# Reading a minibinder's interface with an AraC family regulator

The surface in question belongs to an AraC family transcriptional regulator from Erysipelotrichales. It takes in a strand near the start of the chain, a patch formed by several helices, and neighbouring loops. A 69-residue minibinder covers it with two strands and two helices.

Target sequence: MRERIVVRKHERINYSKNTFYTLLHTHHDKDNYIDYHCHNSIEITYVVKGLKVQCMEDEKIIAPTGTLLLVNSGVIHDIDVKNGLEGIVLLIDRDYIDSICPKCKDHGFSLKTNLDASKEIIDYLFKLVTAHEKNNLLDAHIIVLKIIKILAEKLIVDGFYIKEKHDDESYELVISIIKYINQHYQQKITLDKLALITNYNKSYLSNIFKKKTGITIFEYLRNVRLEHCLSDLKYKNNTIVEIALNNGFANIQIFNRIFKEIYKITPKQYRKKQYIKINED

Starting binder: MIEFEFVIYGAESLAEAMLVANMLLQEVRKNADKSDEERERAYRKALRRLRRFFEAFGIRVRMIKREER

Co-folded model of the target and the binder:
């Protein structure tokens, strides 16, 4: 198989509970290529010096010095950075924008809507860099809110939505099942219960979840339960039995069998390895 | 010949990340016998189709193209 799928343990784009944006002031001393990606952020880039080439939805954009770029959330793009590029990159959490400005929901932003707004954003981007350099985080947050205000008041795409074209609403159903499992994994979860909550037929739920995700609903539930057990084995003093039952396993025998099948060691052995590591001072 | 690598990050849990990995694996298997250009187009379409899912769980996916050397 030519393709690889890698899971990193890294956090999301660093939106801590109290932060709704990330600012990068970049200096590149060699050519660099960032492959196609997407994210749940509005990305605003100003080319301070140099050249950036970006493909976005099959459109190639050549961005020399002085160019301002905007990438809406979820838009697939790549980035080709040439040696000598200096850029200011602002990433803003789309969910945050929608929470403080409901009229922005299901809309995109475009710099083409108001070209004078670009000059204002550039000025704020430089002020934002200065505020961060001076460690003036309050002023920095105010400046980002002013940029959001410009997006909301001057740059909304008129008569056009940046909605994902959902030809198949079954993804929303799958998302709802996953969210329910994430919140209720400690309790007994049955297909009857899920059918009642979603107002869908049991066989349909089972089939569509597997079709869209490649695993069963109960395989996902098991994985969620195991992950919480791993955390409890590492950080809590509860007995193995208590950890298994508290996280929704029906009994210790089932838990021990599944745990060893997946992790190749017993829960007791796993905890012992974690406890020894913690006590090495 | 191009090898594509998908890097999944930003998930709050490994269970969520592995779910996305399985969804991407389905697309890889479906397109395994296609040309580099057909696979790239299919993978970009798949990432767009899954955007709502990524948004719902704060997940980020990168697709890295590595050319044979």
């Amino acid at each position: 198989m030519r393709e690889r799928i890698v899971v990193r343990k890294h956090e999301r784009i660093n939106y801590s509970k109290n932060t709704f944006y990330t600012l990068l002031h970049t200096h590149h001393d060699k050519d660099n290529y960032i492959d196609y990606h997407c994210h749940n952020s509005i990305e605003i880039t100003y080319v301070v010096k140099g050249l950036k080439v970006q493909c976005m939805e099959d459109e190639k954009i050549i961005a020399p010095t002085g160019t301002l770029l905007l990438v809406n959330s979820g838009v697939i793009h790549d980035i080709d950075v040439k040696n000598g590029l200096e850029g200011i990159v602002l990433l803003i959490d789309r969910d945050y924008i929608d929470s403080i400005c409901p009229k922005c929901k299901d809309h995109g932003f475009s710099l083409k809507t108001n070209l004078d707004a670009s000059k204002e954003i550039i000025d704020y981007l430089f002020k934002l860099v200065t505020a961060h350099e001076k460690n003036n985080l309050l002023d920095a947050h105010i400046i980002v809110l002013k940029i959001i205000k410009i997006l909301a008041e001057k740059l909304i795409v008129d008569g056009f939505y940046i909605k994902e074209k959902h030809d198949d609403e079954s993804y929303e159903l799958v998302i709802s099942i996953i969210k329910y499992i994430n919140q209720h994994y400690q309790q007994k979860i049955t297909l009857d219960k899920l059918a009642l909550i979603t107002n869908y037929n049991k066989s349909y739920l089972s089939n569509i979840f597997k079709k869209k995700t490649g695993i069963t609903i109960f395989e996902y539930l098991r994985n969620v339960r195991l992950e919480h057990c791993l955390s409890d084995l590492k950080y809590k003093n509860n007995t193995i039995v208590e950890i298994a039952l508290n996280n929704g396993f029906a009994n210790i025998q089932i838990f021990n069998r599944i745990f060893k099948e997946i992790y190749k060691i017993t829960p007791k052995q796993y905890r012992k390895k974690q406890y020894i590591k913690i006590n090495e001072d | 010949m191009i090898e594509f690598e998908f890097v999944i990050y930003g998930a709050e849990s490994l269970a969520e990340a592995m779910l996305v990995a399985n969804m991407l694996l389905q697309e890889v298997r479906k397109n395994a016998d296609k040309s580099d250009e057909e696979r790239e187009r299919a993978y970009r379409k798949a990432l767009r189709r899954l955007r709502r899912f990524f948004e719902a769980f704060g997940i980020r996916v990168r697709m890295i193209k590595r050319e044979e050397r």

All structures and outcomes here are computed predictions, plausible but never measured. Each round makes one or more swaps in the template, meaning the best design so far.

## The helical patch and the loops

The binder's Leu19, on its first helix, rests against the target's Ile178, Thr213, Ile215 and Tyr220. How should lysine in place of Leu19 compare with the template? Binding is predicted to be severely impaired, so leucine stays. The variant cannot be placed reliably on the target, probably because burying a charge among these largely nonpolar side chains is costly.

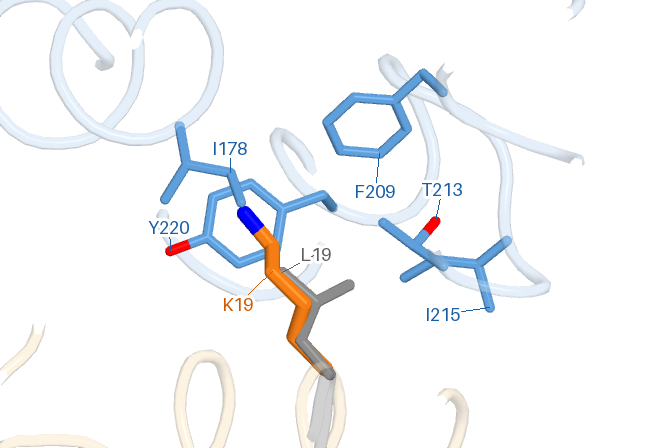
Lysine (orange) in place of Leu19 (gray), laid onto the earlier pose, with the target's Ile178, Phe209, Thr213, Ile215 and Tyr220 in blue. Here and below, any dashes link polar atoms that lie close in one sampled model; some don't hold up in repeat predictions, and the text doesn't count them.

On the binder's second strand, Ile64 only grazes the target's Asp35. How does asparagine in place of Ile64 alter recognition? Predicted recognition is essentially unchanged, and the template stands. Asparagine lies more fully against Asp35, to no evident benefit.

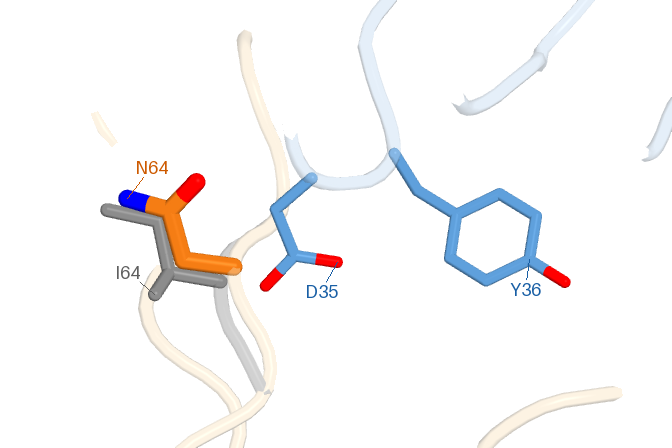
Asparagine in place of Ile64, beside the target's Asp35 and Tyr36.

Phe54, on the binder's second helix, touches the target's Cys38. Does tyrosine in place of Phe54 increase binding, decrease it or leave it unchanged? Modelled binding is about the same, so phenylalanine remains. The binder shifts, and tyrosine finds no lasting partner. Contacts gained along the first strand may offset those lost along the second helix.

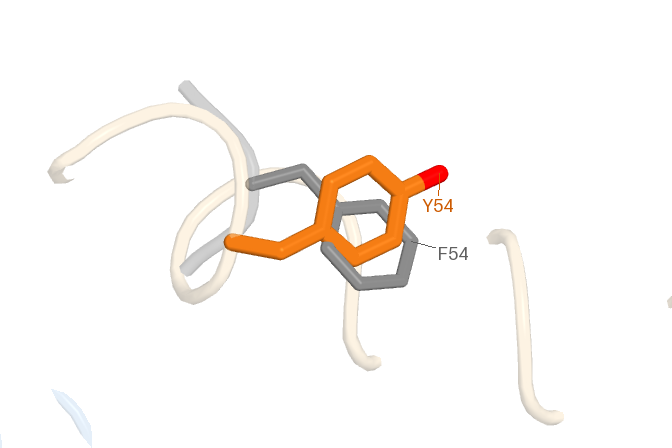
Tyrosine in place of Phe54, with the old binder laid onto the new pose.

## Around the paired strands

The binder's Val28, on the first helix, meets the target's Met1 and Glu3. What would you expect from isoleucine in place of Val28? Expect roughly unchanged binding, which leaves valine in the template. The larger side chain keeps both partners and also reaches the target's Ile5, but the added contact seems to count for little.

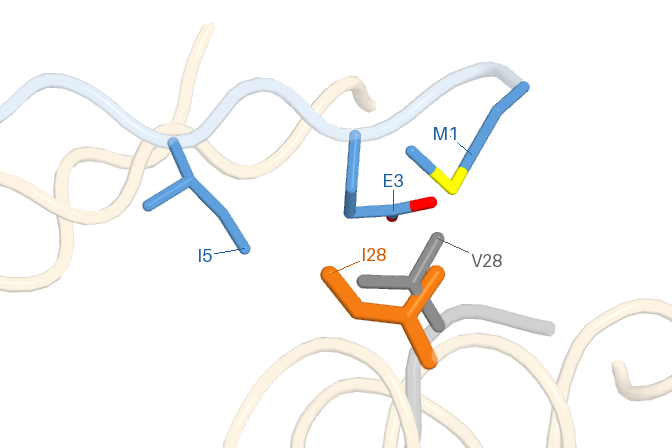
Isoleucine in place of Val28, with the target's Met1, Glu3 and Ile5.

Ile8, in the binder's first strand, forms backbone hydrogen bonds with the target's Val6 and Arg8 and leans on its Val7. With methionine in place of Ile8, does binding go up, go down or stay flat? Up, by prediction, and Met8 enters the template.

Methionine has the same partners, so its contacts alone do not explain the gain. Its flexible, unbranched chain may let the strands settle together more comfortably. Nearby, the binder's Glu5 gains a salt bridge to the target's Arg4, although the first helix gives up some packing.

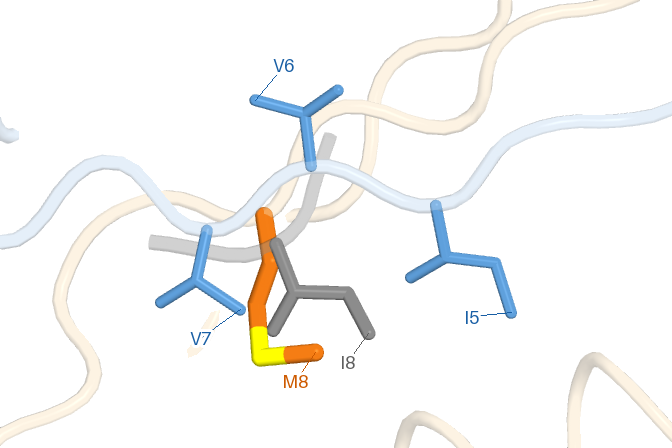
Methionine in place of Ile8, with the target's Ile5, Val6 and Val7 and the old binder laid onto the new pose.

## The binder's helices

In this template, Arg52 on the binder's second helix has no consistent partner on the target. Could lysine in place of Arg52 cost some grip? No, the predicted grip stays much as before, and the swap is set aside. Lysine keeps the positive charge and sits near the target's like-charged Lys163 without an apparent penalty.

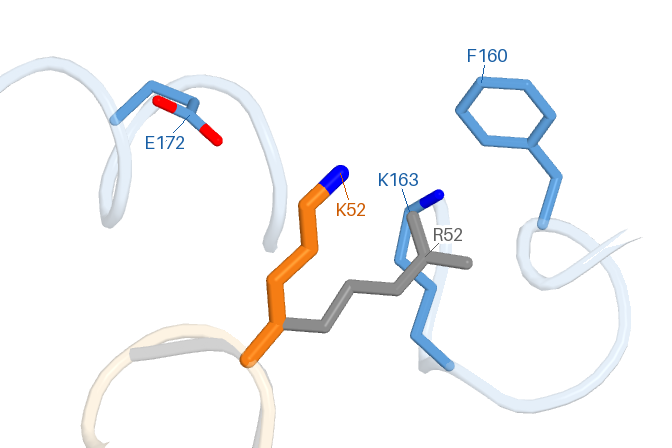
Lysine in place of Arg52, with the target's Phe160, Lys163 and Glu172 and the old binder laid onto the new pose.

Lys45, on the same helix, also lacks a lasting contact with the target. How does glutamate in place of Lys45 compare with the template? Binding is predicted to improve, and Glu45 is carried forward. Glutamate finds no partner either, though the binder's Arg52 now lies against the target's Ile162 and His166. Reversing the charge may help indirectly, through longer-range electrostatics or the seating of the helix.

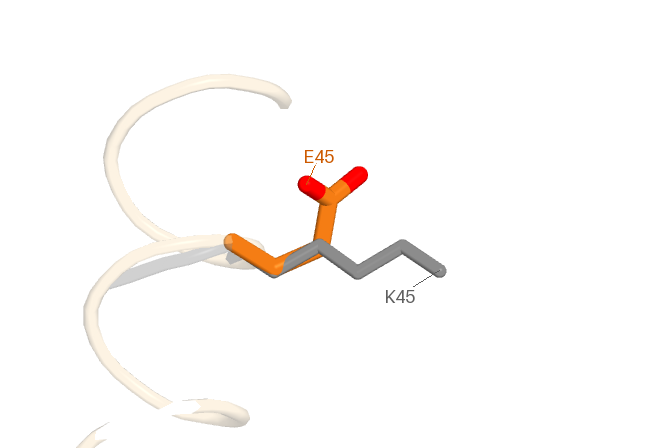
Glutamate in place of Lys45, with the old binder laid onto the new pose.

The binder's Met18 brushes the target's Asn223. Further along the first helix, Asn22 hydrogen bonds to the target's backbone at Thr213 and Gly214 and touches Ile215. On the second helix, Arg52 meets the target's Ile162 and His166, bonds to its backbone at Glu164 and forms a salt bridge with Glu172. What happens to recognition with glutamine in place of Met18, serine in place of Asn22 and lysine in place of Arg52? Modelled recognition improves, and all three join the template.

Gln18 still only brushes Asn223, Ser22 keeps just the bond to Thr213, and Lys52 holds none of arginine's contacts. These sparser contacts do not explain the improvement, and no single swap can take the credit.

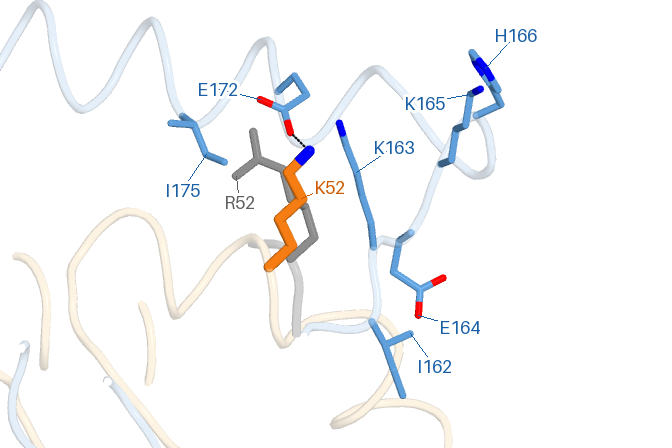
Lysine in place of Arg52, with target residues including Ile162, Glu164, His166 and Glu172.

## Loop contacts and the second helix

Arg60, on the binder's second strand, hydrogen bonds to the target's backbone at Gly74 and rests on that residue and Ile76. Is binding increased, decreased or unchanged by proline in place of Arg60? Predicted binding is sharply decreased, so arginine stays. Proline touches the target's Cys38 and Ile76, but the bond to Gly74 is gone. With its rigid ring and no backbone amide hydrogen, proline may also distort the strand.

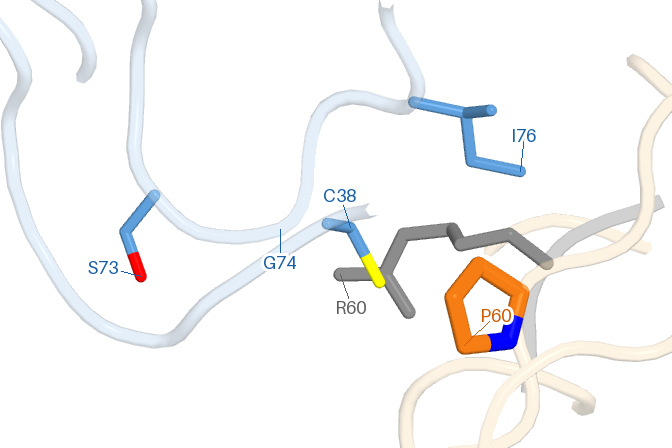
Proline in place of Arg60, with the target's Cys38, Ser73, Gly74 and Ile76.

Glu12, in a binder loop, makes a hydrogen bond to the target's His10 and a salt bridge to its Arg12. On the binder's second helix, Phe53 covers the target's Tyr171, Val174 and Ile175, while Glu55 has no regular partner. What would you expect from tyrosine in place of Glu12, leucine in place of Phe53 and isoleucine in place of Glu55? Expect much weaker binding, and none of the three is kept.

Tyr12 scarcely reaches His10, Leu53 retains only Ile175, and Ile55 picks up the target's Tyr161. The lost charge pair and the reduced packing are both plausible causes, but this round cannot separate them.

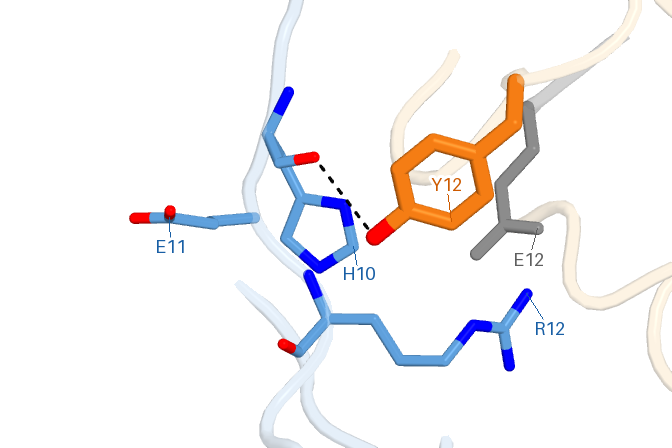
Tyrosine in place of Glu12, beside the target's His10, Glu11 and Arg12.

## The first strand and its adjoining loop

The binder's Met8 pairs through its backbone with the target's Val6 and Arg8 and touches Val7. Does isoleucine in place of Met8 send binding up, send it down or leave it flat? Far down, in the prediction, so methionine is retained.

Isoleucine keeps those contacts and adds the target's Ile5, yet the binder's neighbouring Tyr9 loses the target's Tyr36, His37 and Ile76. Branching close to the backbone may seat this strand less well, which fits the earlier comparison of the same two residues.

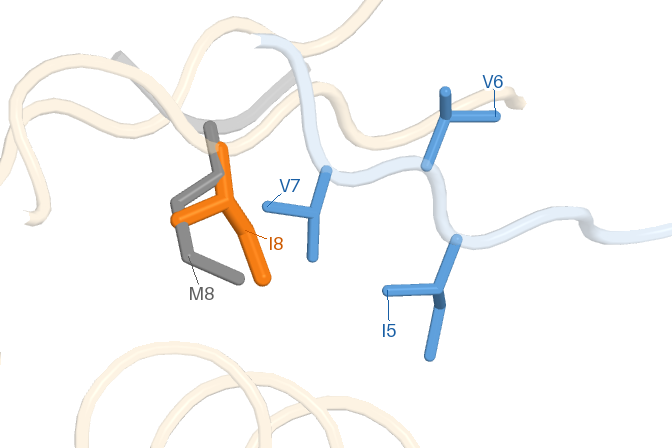
Isoleucine in place of Met8, with the target's Ile5, Val6 and Val7 and the old binder laid onto the new pose.

Ala11, in the binder loop after this strand, lightly touches the target's Val7 and His10. Could serine in place of Ala11 cost some grip? Yes, the modelled grip loosens greatly, and alanine stays. Serine makes no lasting contact with the target, and the binder's Glu12 loses its hydrogen bond to His10. The added hydroxyl may favor a different loop shape.

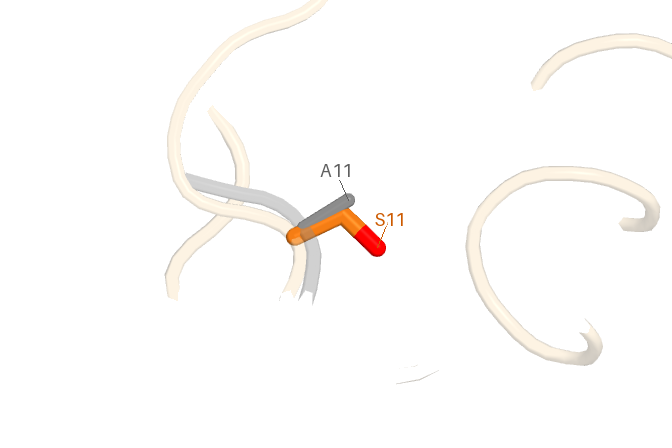
Serine in place of Ala11, with the old binder laid onto the new pose.

## From the loop to the helical patch

Early in the binder's first helix, Glu16 hydrogen bonds to the target's Asn182. How should glutamine in place of Glu16 fare against the template? Binding is predicted to be badly impaired, so glutamate remains. Glutamine only skims the target's Asn182 and Tyr220. Although the two side chains are similar in size, the charged carboxylate is probably the better hydrogen bond acceptor here.

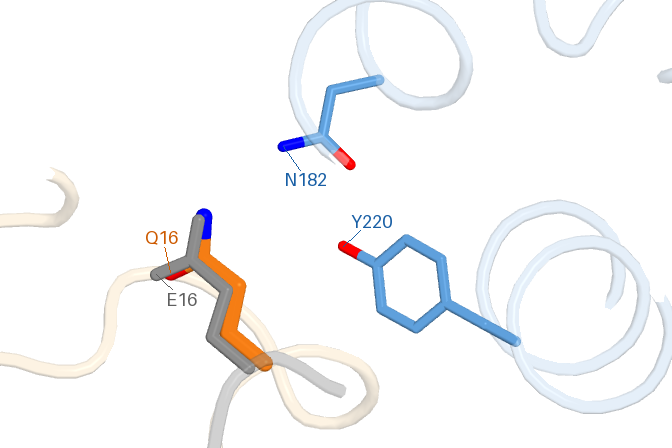
Glutamine in place of Glu16, with the target's Asn182 and Tyr220.

Return to the binder's Ala11, at the fringe of the target's Val7 and His10. How does phenylalanine in place of Ala11 alter recognition? Predicted recognition becomes far worse, and the template is unchanged. The ring settles against Val7, but the binder's Tyr9 loses the target's Arg8, Tyr36 and His37. Taken with serine, this suggests a loop that tolerates neither added polarity nor bulk.

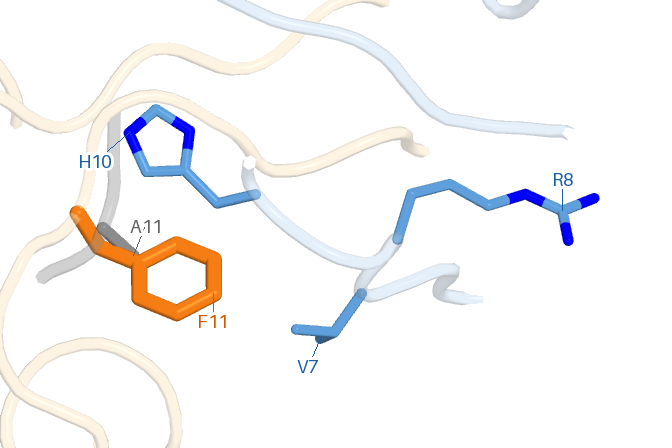
Phenylalanine in place of Ala11, with the target's Val7, Arg8 and His10 and the old binder laid onto the new pose.

Gln26, on the binder's first helix, hydrogen bonds to the target's backbone at Lys211 and Gly214. The binder's Phe53 still covers the target's Tyr171, Val174 and Ile175, and Arg60 holds the target's Gly74 and Ile76. With arginine in place of Gln26, leucine in place of Phe53 and proline in place of Arg60, is binding increased, decreased or unchanged? Computed binding is greatly decreased, and all three swaps are dropped.

No reliable arrangement of the complex emerges, so there are no new contacts to read. Proline was already damaging alone and could suffice, while the share of the other swaps is unknown.

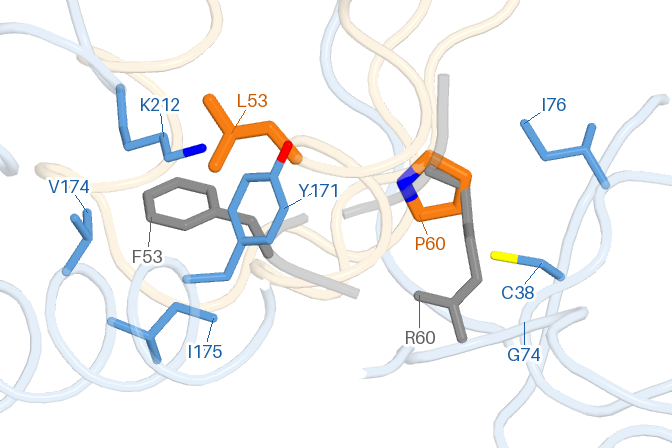
Leucine in place of Phe53 and proline in place of Arg60, with target residues including Gly74, Ile76, Tyr171, Val174 and Ile175.

Now take the binder's Phe53 by itself, spread over the target's Tyr171, Val174 and Ile175. What would you expect from valine in place of Phe53? Expect far weaker binding, so phenylalanine stays. Valine reaches Tyr171 and Ile175 but misses Val174, and the binder's Arg49 loses its hydrogen bond to Tyr171. The short side chain probably cannot fill the space the ring occupied.

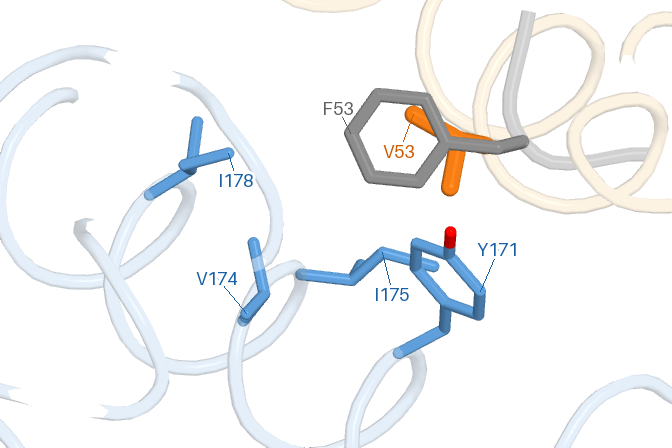
Valine in place of Phe53, with the target's Tyr171, Val174, Ile175 and Ile178.

## The whole interface

The best design carries Met8, Gln18, Ser22, Glu45 and Lys52. It is predicted to bind far better than the start, and its interface is modelled with confidence.

Final binder: MIEFEFVMYGAESLAEAQLVASMLLQEVRKNADKSDEERERAYREALRRLRKFFEAFGIRVRMIKREER

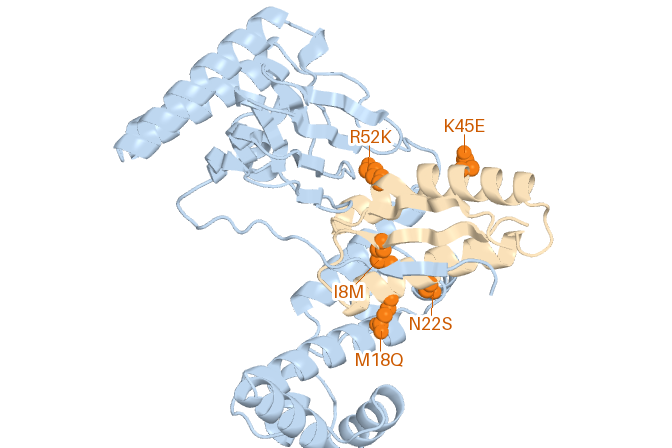
The final complex, with the target pale blue, the binder pale orange and the side chains that differ from the start as orange spheres.

What, then, does this target want? The predictions favor a binder strand paired with the target's backbone at Arg4, Val6 and Arg8, with methionine preferred to isoleucine at binder position 8. In the following loop they favor a small alanine at 11 and probably glutamate at 12, though the latter was changed only alongside other swaps.

Against the target's helices, they favor a nonpolar leucine at binder position 19, a broad aromatic ring at 53, and glutamate at 16 facing the target's Asn182. Arginine at 60 suits the target's loop around Gly74, and glutamate is preferred to lysine at 45 despite making no lasting contact. Binder positions 28, 52, 54 and 64 tolerate the swaps tried.

The changes to avoid, on these predictions, are a buried charge at 19, a hydroxyl or a large ring at 11, a neutral amide at 16, a short side chain at 53 and proline at 60.